# Antibody Fv designs against Deinococcus antibiotic biosynthesis monooxygenase

Target, antibiotic biosynthesis monooxygenase from Deinococcus: MILSHGTLTFPAAPLDTARSMMRDLAAQTRTEPGCLLYQVSENLETPGGFIISEQWESMDAMQVHLNQPEVGELVEKVKGMGVNDLSITAWSAGEATKIM

Starting Fv, numbered sequentially along each chain: VH: EVQLQESGPSLVKPSQTLSLTCSVTGDTNLLTRYSWIRKFPGNKLEYMGYIFYSGYINYHPSLKSRISITRDTSKNQYYLQLNSVTTEDTATYYCASSFGSVWGAGTTVTVSS VL: DIVLTQSPATLSVTPGDSVSLSCRASQSVNRFLHWYQQKSHESPRLLIKYGSERHSGIPSRFSGSGSGTDFTLSINSVETEDFGMYFCQQSRSGVLTFGGGTKLEIK

Modelled complex:
């Protein structure tokens, strides 16, 4: 299983366009084969900051996601909205342990 | 807007390394990926691999043992190396951005002795 | 590899005709099938993504349909600038593949 953490910051307000775009991305990505979780949240301590939490069945599934034209188009669009800090990191996860 | 231009030799001998450069101009602040794609005689297209601005790379498995894609972000250049070429590698080579929405004009490479 | 088979290999038409180009996948690609156009002496350009979504700036006479293994690109009332090669491409697998192409030519 692959866990992924992404962060990006939209510097300009109002954020309605950013929210709508990120919501649509999440909804669409959840329909992709091998997507187990795709959540977008706003960072309470960073105005305009968004956090992306992802789970994929495999690196192959995440690779298929990264191959989609929509991902490339999104990256260009967020840069056009002033985002210059987009960062996404993925890890190969070991066994899951439920803590709560 | 973003423009892409391929450059490199038009003739390479078998067993040598093919080296090509993709030069990017225009708005270069975009965090996108850059791809290499080739078109064989007979109009067949092959997706060779790509590199993200972050440096993350993906190669077509059939080429993995002899392909290298690298970058120099200070020059906005992306590079293709294909080792141990044969006549089967004769093709027009394109670089492309944004999942193929912007392509270079292509450069034709002939592998011949 | 997922094999994409395009038919016909060549389609000869008169401007004003409406045409359909076929792409069949060797296994399901879900909605992850895209269409490219390449005119003579030009670079390929993206026409349709995800089976049916027109890329920005593409004329409404181009439309796509299908999912799974059978996909169709339709051109309603072909214009003279539409002649050239048309390729389908799948992004369902980590190994991206193109179809062999359909040549649209003037009759």
């Amino acid at each position: 299983m692959i866990l992924s953490h992404g962060t990006l910051t939209f510097p300009a307000a109002p954020l309605d366009t950013a929210r709508s775009m990120m919501r649509d991305l999440a909804a669409q990505t959840r329909t992709e084969p091998g997507c187990l979780l795709y959540q977008v949240s706003e960072n309470l301590e960073t105005p305009g900051g968004f956090i992306i939490s992802e789970q994929w069945e495999s690196m192959d599934a995440m690779q298929v996601h990264l191959n989609q034209p929509e991902v490339g188009e999104l990256v260009e669009k967020v840069k056009g909205m002033g985002v210059n800090d987009l960062s996404i990191t993925a890890w190969s996860a070991g066994e899951a342990t439920k803590i709560m | 807007e973003v423009q892409l231009q391929e450059s490199g030799p038009s003739l390479v001998k078998p067993s040598q390394t093919l080296s090509l450069t993709c030069s990017v101009t225009g708005d270069t602040n975009l965090l996108t990926r850059y791809s290499w794609i080739r078109k064989f005689p007979g109009n067949k297209l092959e997706y060779m691999g790509y590199i993200f601005y972050s440096g993350y790379i993906n190669y077509h498995p059939s080429l993995k043992s002899r392909i290298s894609i690298t970058r120099d972000t200070s020059k906005n250049q992306y590079y293709l190396q294909l080792n141990s070429v044969t006549t089967e590698d004769t093709a027009t080579y394109y670089c492309a951005s944004s999942f193929g929405s912007v392509w270079g004009a292509g450069t034709t490479v002939t592998v011949s002795s | 590899d997922i094999v994409l088979t395009q038919s016909p290999a060549t389609l000869s038409v008169t401007p004003g005709d409406s045409v359909s180009l076929s792409c069949r996948a060797s296994q399901s690609v879900n909605r992850f099938l895209h269409w490219y156009q390449q005119k003579s002496h030009e670079s390929p350009r993206l026409l349709i993504k995800y089976g049916s979504e027109r890329h920005s700036g593409i004329p409404s006479r181009f439309s796509g349909s299908g999912s799974g293994t059978d996909f169709t690109l339709s051109i309603n009332s072909v214009e003279t600038e539409d002649f050239g090669m048309y390729f389908c491409q799948q992004s369902r697998s980590g190994v991206l593949t193109f179809g062999g192409g359909t040549k649209l030519e003037i009759k």

All structures and binding outcomes described here were predicted by computation, and none was measured.

## VH L31V

The replacement L31V in CDR-H1 was predicted to impair binding relative to the starting design. VH Leu31 had only grazed the target's Val75, Lys79 and Leu86. The valine design could not be placed reliably, and such light contacts did not explain the loss.

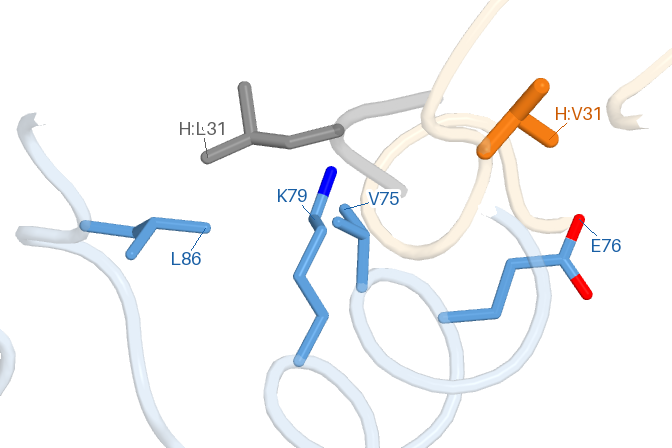
VH L31V laid onto the earlier pose near target Val75, Glu76, Lys79 and Leu86, with the old side chain gray, the new one orange and target residues blue. Dashes in these pictures mark polar contacts in a single prediction; a bond that most other predictions lack is treated as absent in the text.

## VH T28Y

Predicted affinity fell with T28Y, also in CDR-H1. VH Thr28 had been in marginal contact with target Lys79. The bulkier tyrosine left the binding mode uncertain, so no structural cause could be assigned, and the starting sequence remained the working design.

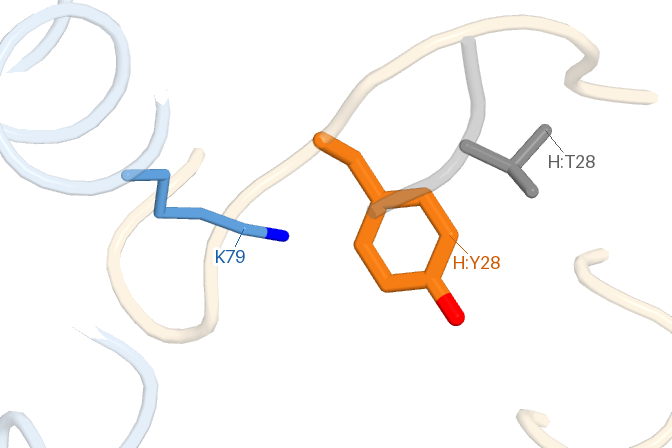
VH T28Y laid onto the earlier pose beside target Lys79.

## VL F32H

In CDR-L1, F32H was predicted to destabilize the complex severely. VL Phe32 had rested against the target's loop residues Glu32, Pro33 and Gln68, whereas histidine yielded no trustworthy model. Its smaller, more polar ring may have been a poor partner for the proline and neighboring side-chain carbons. Phenylalanine was retained.

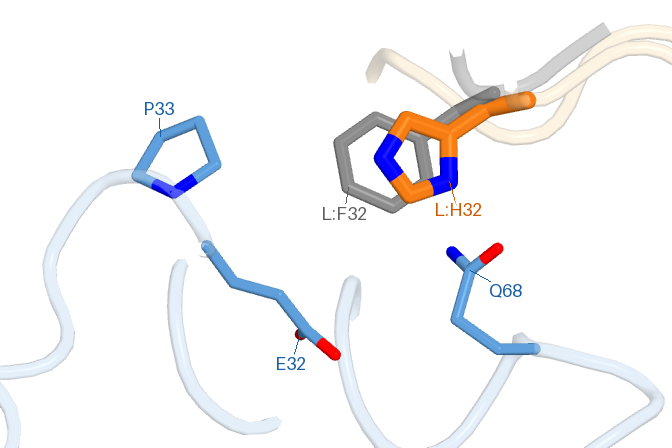
VL F32H with target Glu32, Pro33 and Gln68.

## VH T32Y

The CDR-H1 replacement T32Y was predicted to improve binding. VH Thr32 had hardly reached target Val75. Tyrosine lay along a target helix at Gly72, Val75 and Glu76 and hydrogen-bonded to the backbone of Leu66. Glycine leaves room on a helix surface for a flat ring, which may have contributed to the gain. This became the working design.

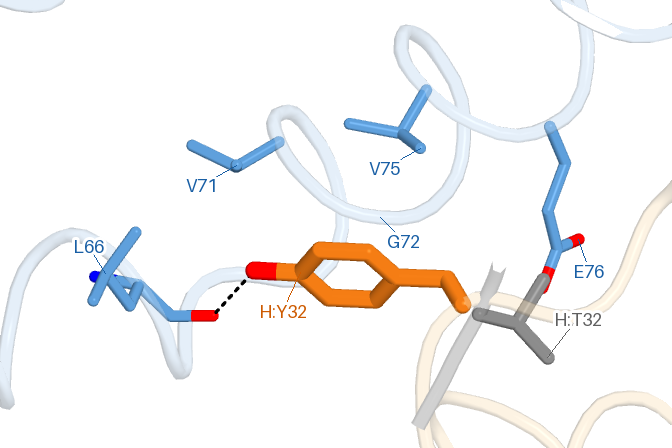
VH T32Y with target Leu66, Val71, Gly72, Val75 and Glu76.

## VL G94L

Predicted affinity rose when G94L was added in CDR-L3. VL Gly94 had only skimmed target Val64 and Asn67, while leucine settled against Asp60, Gln63 and Val64, probably covering helix surface that glycine left bare. Elsewhere, VH Tyr53 gained contact with target Lys79, and VL Leu96 drew back from target Asn67. The working design now carried VH T32Y and VL G94L.

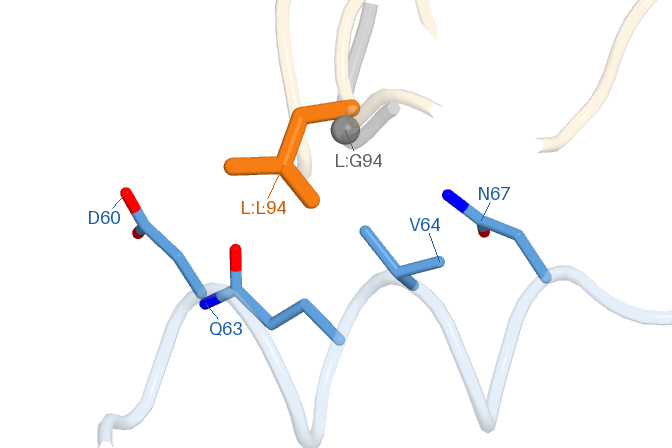
VL G94L with target Asp60, Gln63, Val64 and Asn67.

## VL F32Y

F32Y left predicted binding essentially unchanged. Like phenylalanine, VL Tyr32 lay against target Pro33 and Gln68, although it lost target Glu32, and VL Leu94 slipped off target Val64. The shared benzene ring appeared sufficient, with no benefit from the hydroxyl. The replacement was not adopted.

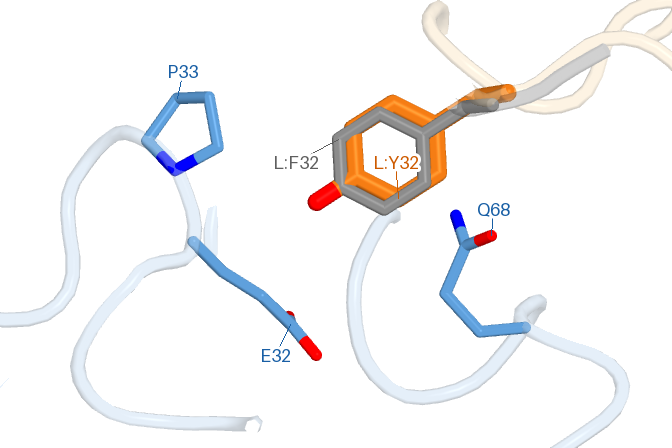
VL F32Y with target Glu32, Pro33 and Gln68.

## VL R31S

Shortening a CDR-L1 side chain through R31S had little effect on predicted affinity. In the working design, VL Arg31 touched target Gln28 and formed a salt bridge with Glu70; serine made no lasting contact. VL Leu94 also lost target Asp60 and Val64, while VL Leu96 regained target Asn67. The salt bridge seemed dispensable, as solvent-exposed ones often are, but arginine stayed.

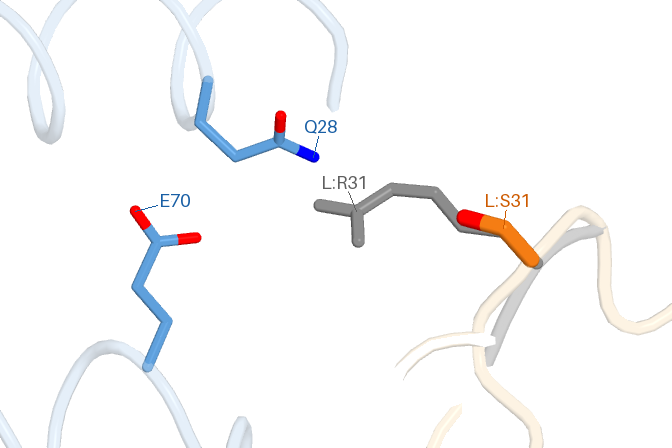
VL R31S with target Gln28 and Glu70.

## VH R33L

R33L, in CDR-H1, was predicted to destabilize the complex and was discarded. VH Arg33 had hydrogen-bonded to target Asn67, which leucine merely brushed. VH Asn29 and Tyr53 also lost their hold on target Lys79, and VH Tyr32 left target Gly72. A long hydrogen-bond donor here may have helped seat the surrounding loops.

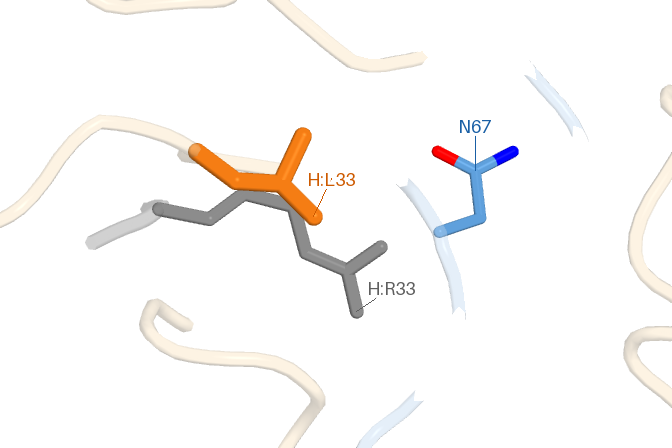
VH R33L with target Asn67.

## VL L94F

With L94F in CDR-L3, predicted affinity fell. VL Phe94 kept only Asp60 of the target patch that leucine had covered, giving up Gln63 and Val64. VH Asn58 and VL His55 gained contacts with target Gln63 and Glu73, respectively, but VH Leu30 lost target Lys79, and VH Tyr32 and Phe52 both lost target Leu66. The rigid ring probably fitted less well and shifted the interface, so leucine was kept.

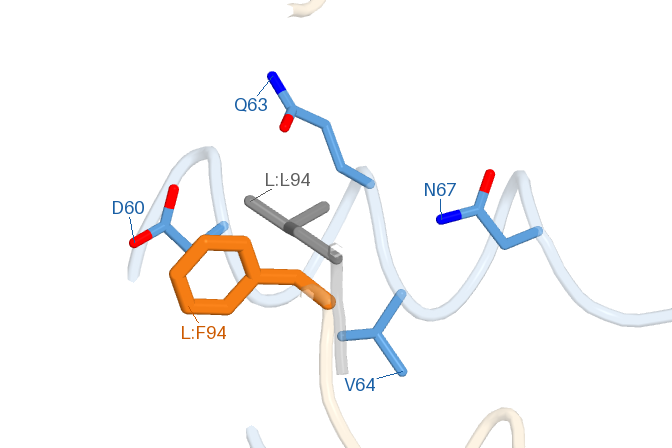
VL L94F with target Asp60, Gln63, Val64 and Asn67.

## VL F32N

The CDR-L1 replacement F32N was predicted to impair binding. Where phenylalanine had covered target Glu32, Pro33 and Gln68, VL Asn32 only grazed Gln68. VL Leu94 also came away from target Asp60 and Val64. As with histidine, a smaller polar group seemed unable to stand in for the benzene ring, and the working design stood.

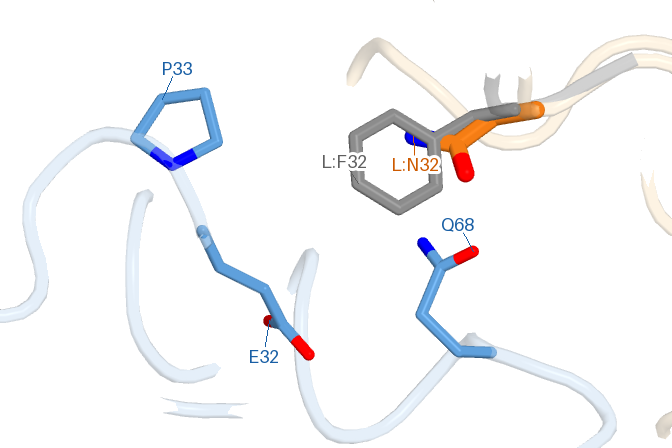
VL F32N with target Glu32, Pro33 and Gln68.

## VH F52I

In CDR-H2, F52I was predicted to be roughly neutral. VH Phe52 had leaned on target Leu66, whereas isoleucine had no persistent partner. A hydrogen bond from VH Ser98 to target Glu76 and contact between VH Phe99 and target Asn67 also disappeared. Phenylalanine apparently contributed little, though it remained in the working design.

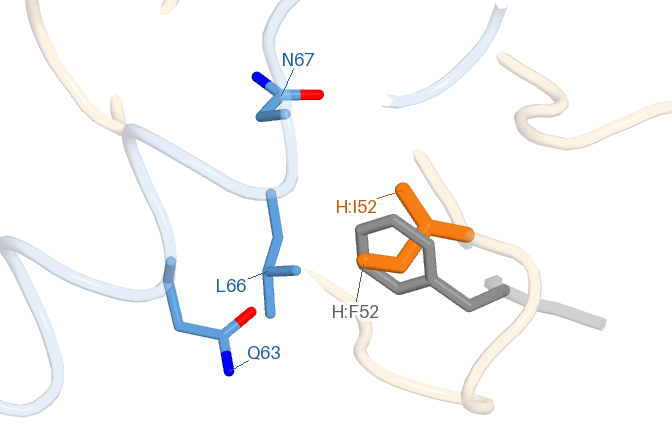
VH F52I with target Gln63, Leu66 and Asn67.

## VH N29I

Predicted affinity held steady with N29I in CDR-H1. Both asparagine and isoleucine at VH position 29 made a backbone hydrogen bond with target Lys79, which likely explained the indifference to the side chain. VL Lys49 picked up contact with target Pro69. The replacement was not carried forward.

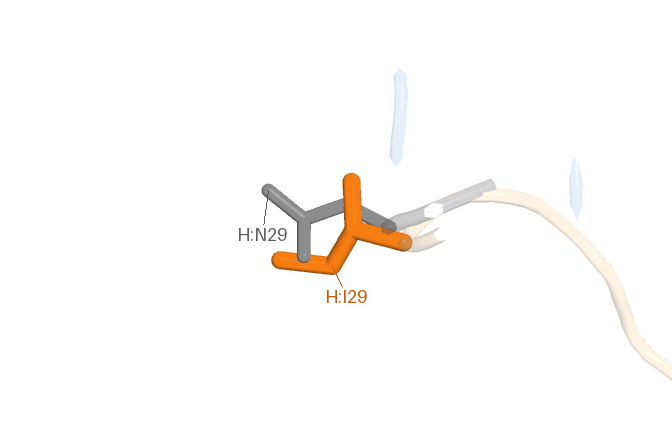
VH N29I, with no target residue close enough to be drawn.

## VH F52V

F52V made no appreciable difference to predicted binding and was set aside. Like isoleucine, VH Val52 failed to maintain the contact with target Leu66, and VH Tyr53 lost target Lys79. This again suggested that the phenylalanine contact was worth little.

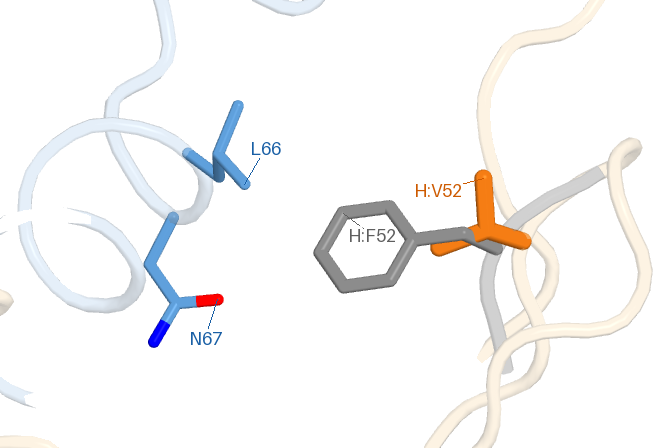
VH F52V with target Leu66 and Asn67.

## VL L96Y

Predicted affinity fell sharply with L96Y in CDR-L3. VL Leu96 had only lightly touched target Asn67, and the tyrosine design had no dependable binding mode. This position typically lies near the VH–VL junction, where a larger ring might crowd its neighbors, but the contacts could not establish that. Leucine stayed.

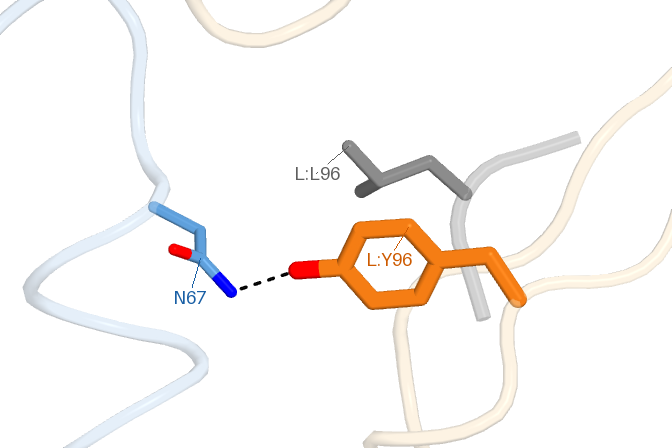
VL L96Y with target Asn67.

## VL F32K

Placing a charge in CDR-L1 through F32K was predicted to impair binding greatly. VL Lys32 formed salt bridges with target Glu32 and Glu70 but abandoned Pro33 and Gln68. VL Arg31 lost its own bridge to target Glu70, VL Leu94 lost target Asp60, and VH Tyr53 lost target Lys79. Charge pairing apparently could not replace the aromatic surface shared by phenylalanine and tyrosine, and the design was dropped.

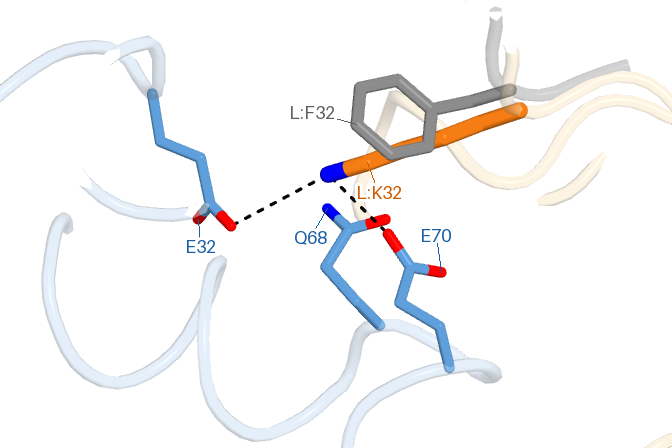
VL F32K with target Glu32, Gln68 and Glu70, the old binder laid onto the new pose.

## VH Y50H

The complex was predicted to be about as stable with Y50H in CDR-H2. VH Tyr50 had lain against target Asn67 and hydrogen-bonded to it, while histidine scarcely reached it. VL Lys49, Tyr50 and Leu96 gained contacts with target Pro69, Gln68 and Asn67, respectively, perhaps compensating, although VH Tyr53 lost target Lys79 and VL Leu94 lost target Val64. Tyrosine was retained.

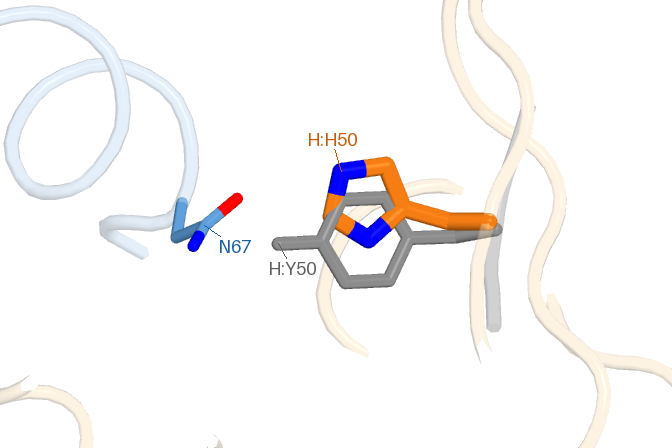
VH Y50H with target Asn67.

## VL N30S

N30S, in CDR-L1, neither raised nor lowered predicted affinity noticeably. Neither side chain at VL position 30 engaged the target consistently, so a neutral exchange between small polar residues was unsurprising. VL Leu94 lost target Val64, and the working design was unchanged.

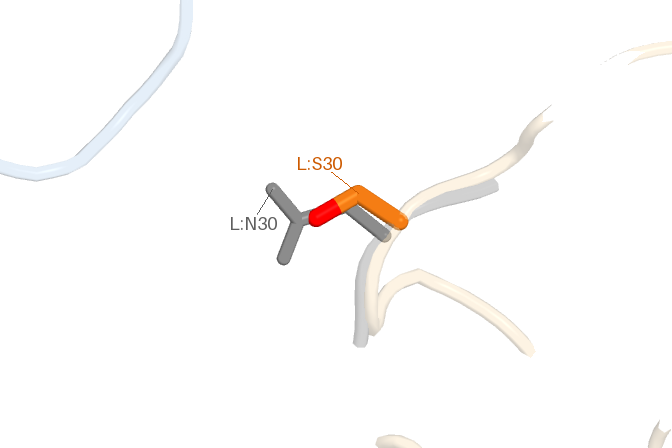
VL N30S, with no target residue close enough to be drawn.

## VH F52W

Enlarging the CDR-H2 ring through F52W was predicted to stabilize the complex. VH Trp52 kept phenylalanine's contact with target Leu66 and extended to Gln63, adding a hydrogen bond. The indole's reach and NH group may have supplied what phenylalanine, isoleucine and valine all lacked.

CDR-H1 also rearranged, so the gain may not have been purely local. VH Asp27 formed a salt bridge with target Lys79 and VH Leu30 gained target Val75 and Asn84, while VH Tyr32 left target Leu66, Gly72 and Val75. The replacement was kept.

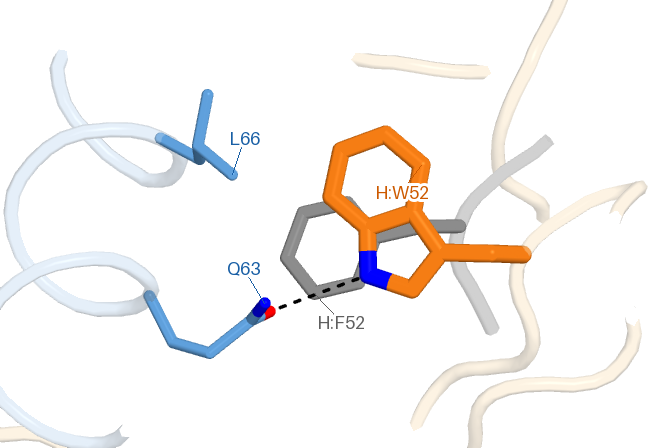
VH F52W with target Gln63 and Leu66, the old binder laid onto the new pose.

## VH T32Y, VH F52W and VL G94L together

The best design overall combined these replacements. Its predicted affinity was far above that of the starting Fv, and its interface was modelled with confidence.

Final Fv: VH: EVQLQESGPSLVKPSQTLSLTCSVTGDTNLLYRYSWIRKFPGNKLEYMGYIWYSGYINYHPSLKSRISITRDTSKNQYYLQLNSVTTEDTATYYCASSFGSVWGAGTTVTVSS VL: DIVLTQSPATLSVTPGDSVSLSCRASQSVNRFLHWYQQKSHESPRLLIKYGSERHSGIPSRFSGSGSGTDFTLSINSVETEDFGMYFCQQSRSLVLTFGGGTKLEIK

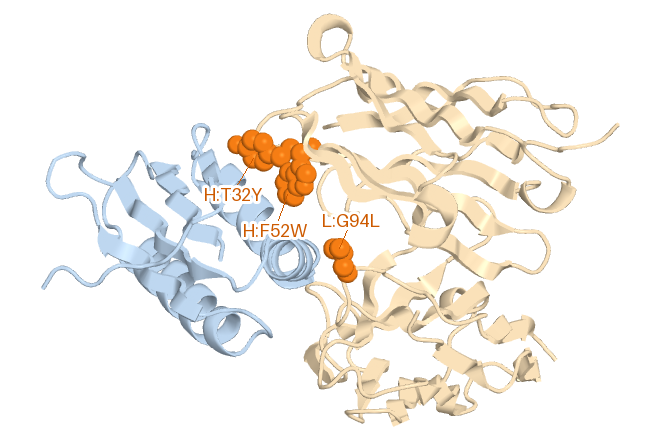
The whole final complex, with the target pale blue, the binder pale orange and side chains that differ from the start as orange spheres.

## What the predictions favored against this target

The predictions favored large side chains that covered the target's mostly helical surface. Leucine at VL 94 suited target Asp60, Gln63 and Val64 better than glycine or phenylalanine. Tryptophan at VH 52 spanned target Gln63 and Leu66 while donating a hydrogen bond. Tyrosine was preferred to threonine at VH 32, although its partners varied: in the final model it lay against target Leu86 and bonded to that residue's backbone.

Existing positions mattered too. VL 32 needed phenylalanine or tyrosine against target Pro33 and Gln68, and arginine at VH 33, bonded to target Asn67, was preferred to leucine. The final interface also included VH Phe99 against target Val71, Gly72 and Val75, VL Ser91 bonded to target Gln68, and VL Lys49 paired with target Glu73, none of which was varied. VH 29, VH 50, VL 30 and VL 31 tolerated the replacements tried.

The predictions argued against histidine, asparagine or lysine at VL 32, even when lysine made salt bridges. They also disfavored tyrosine at VL 96 or VH 28 and valine at VH 31, so light contact with the target was no guarantee that a position was free to change.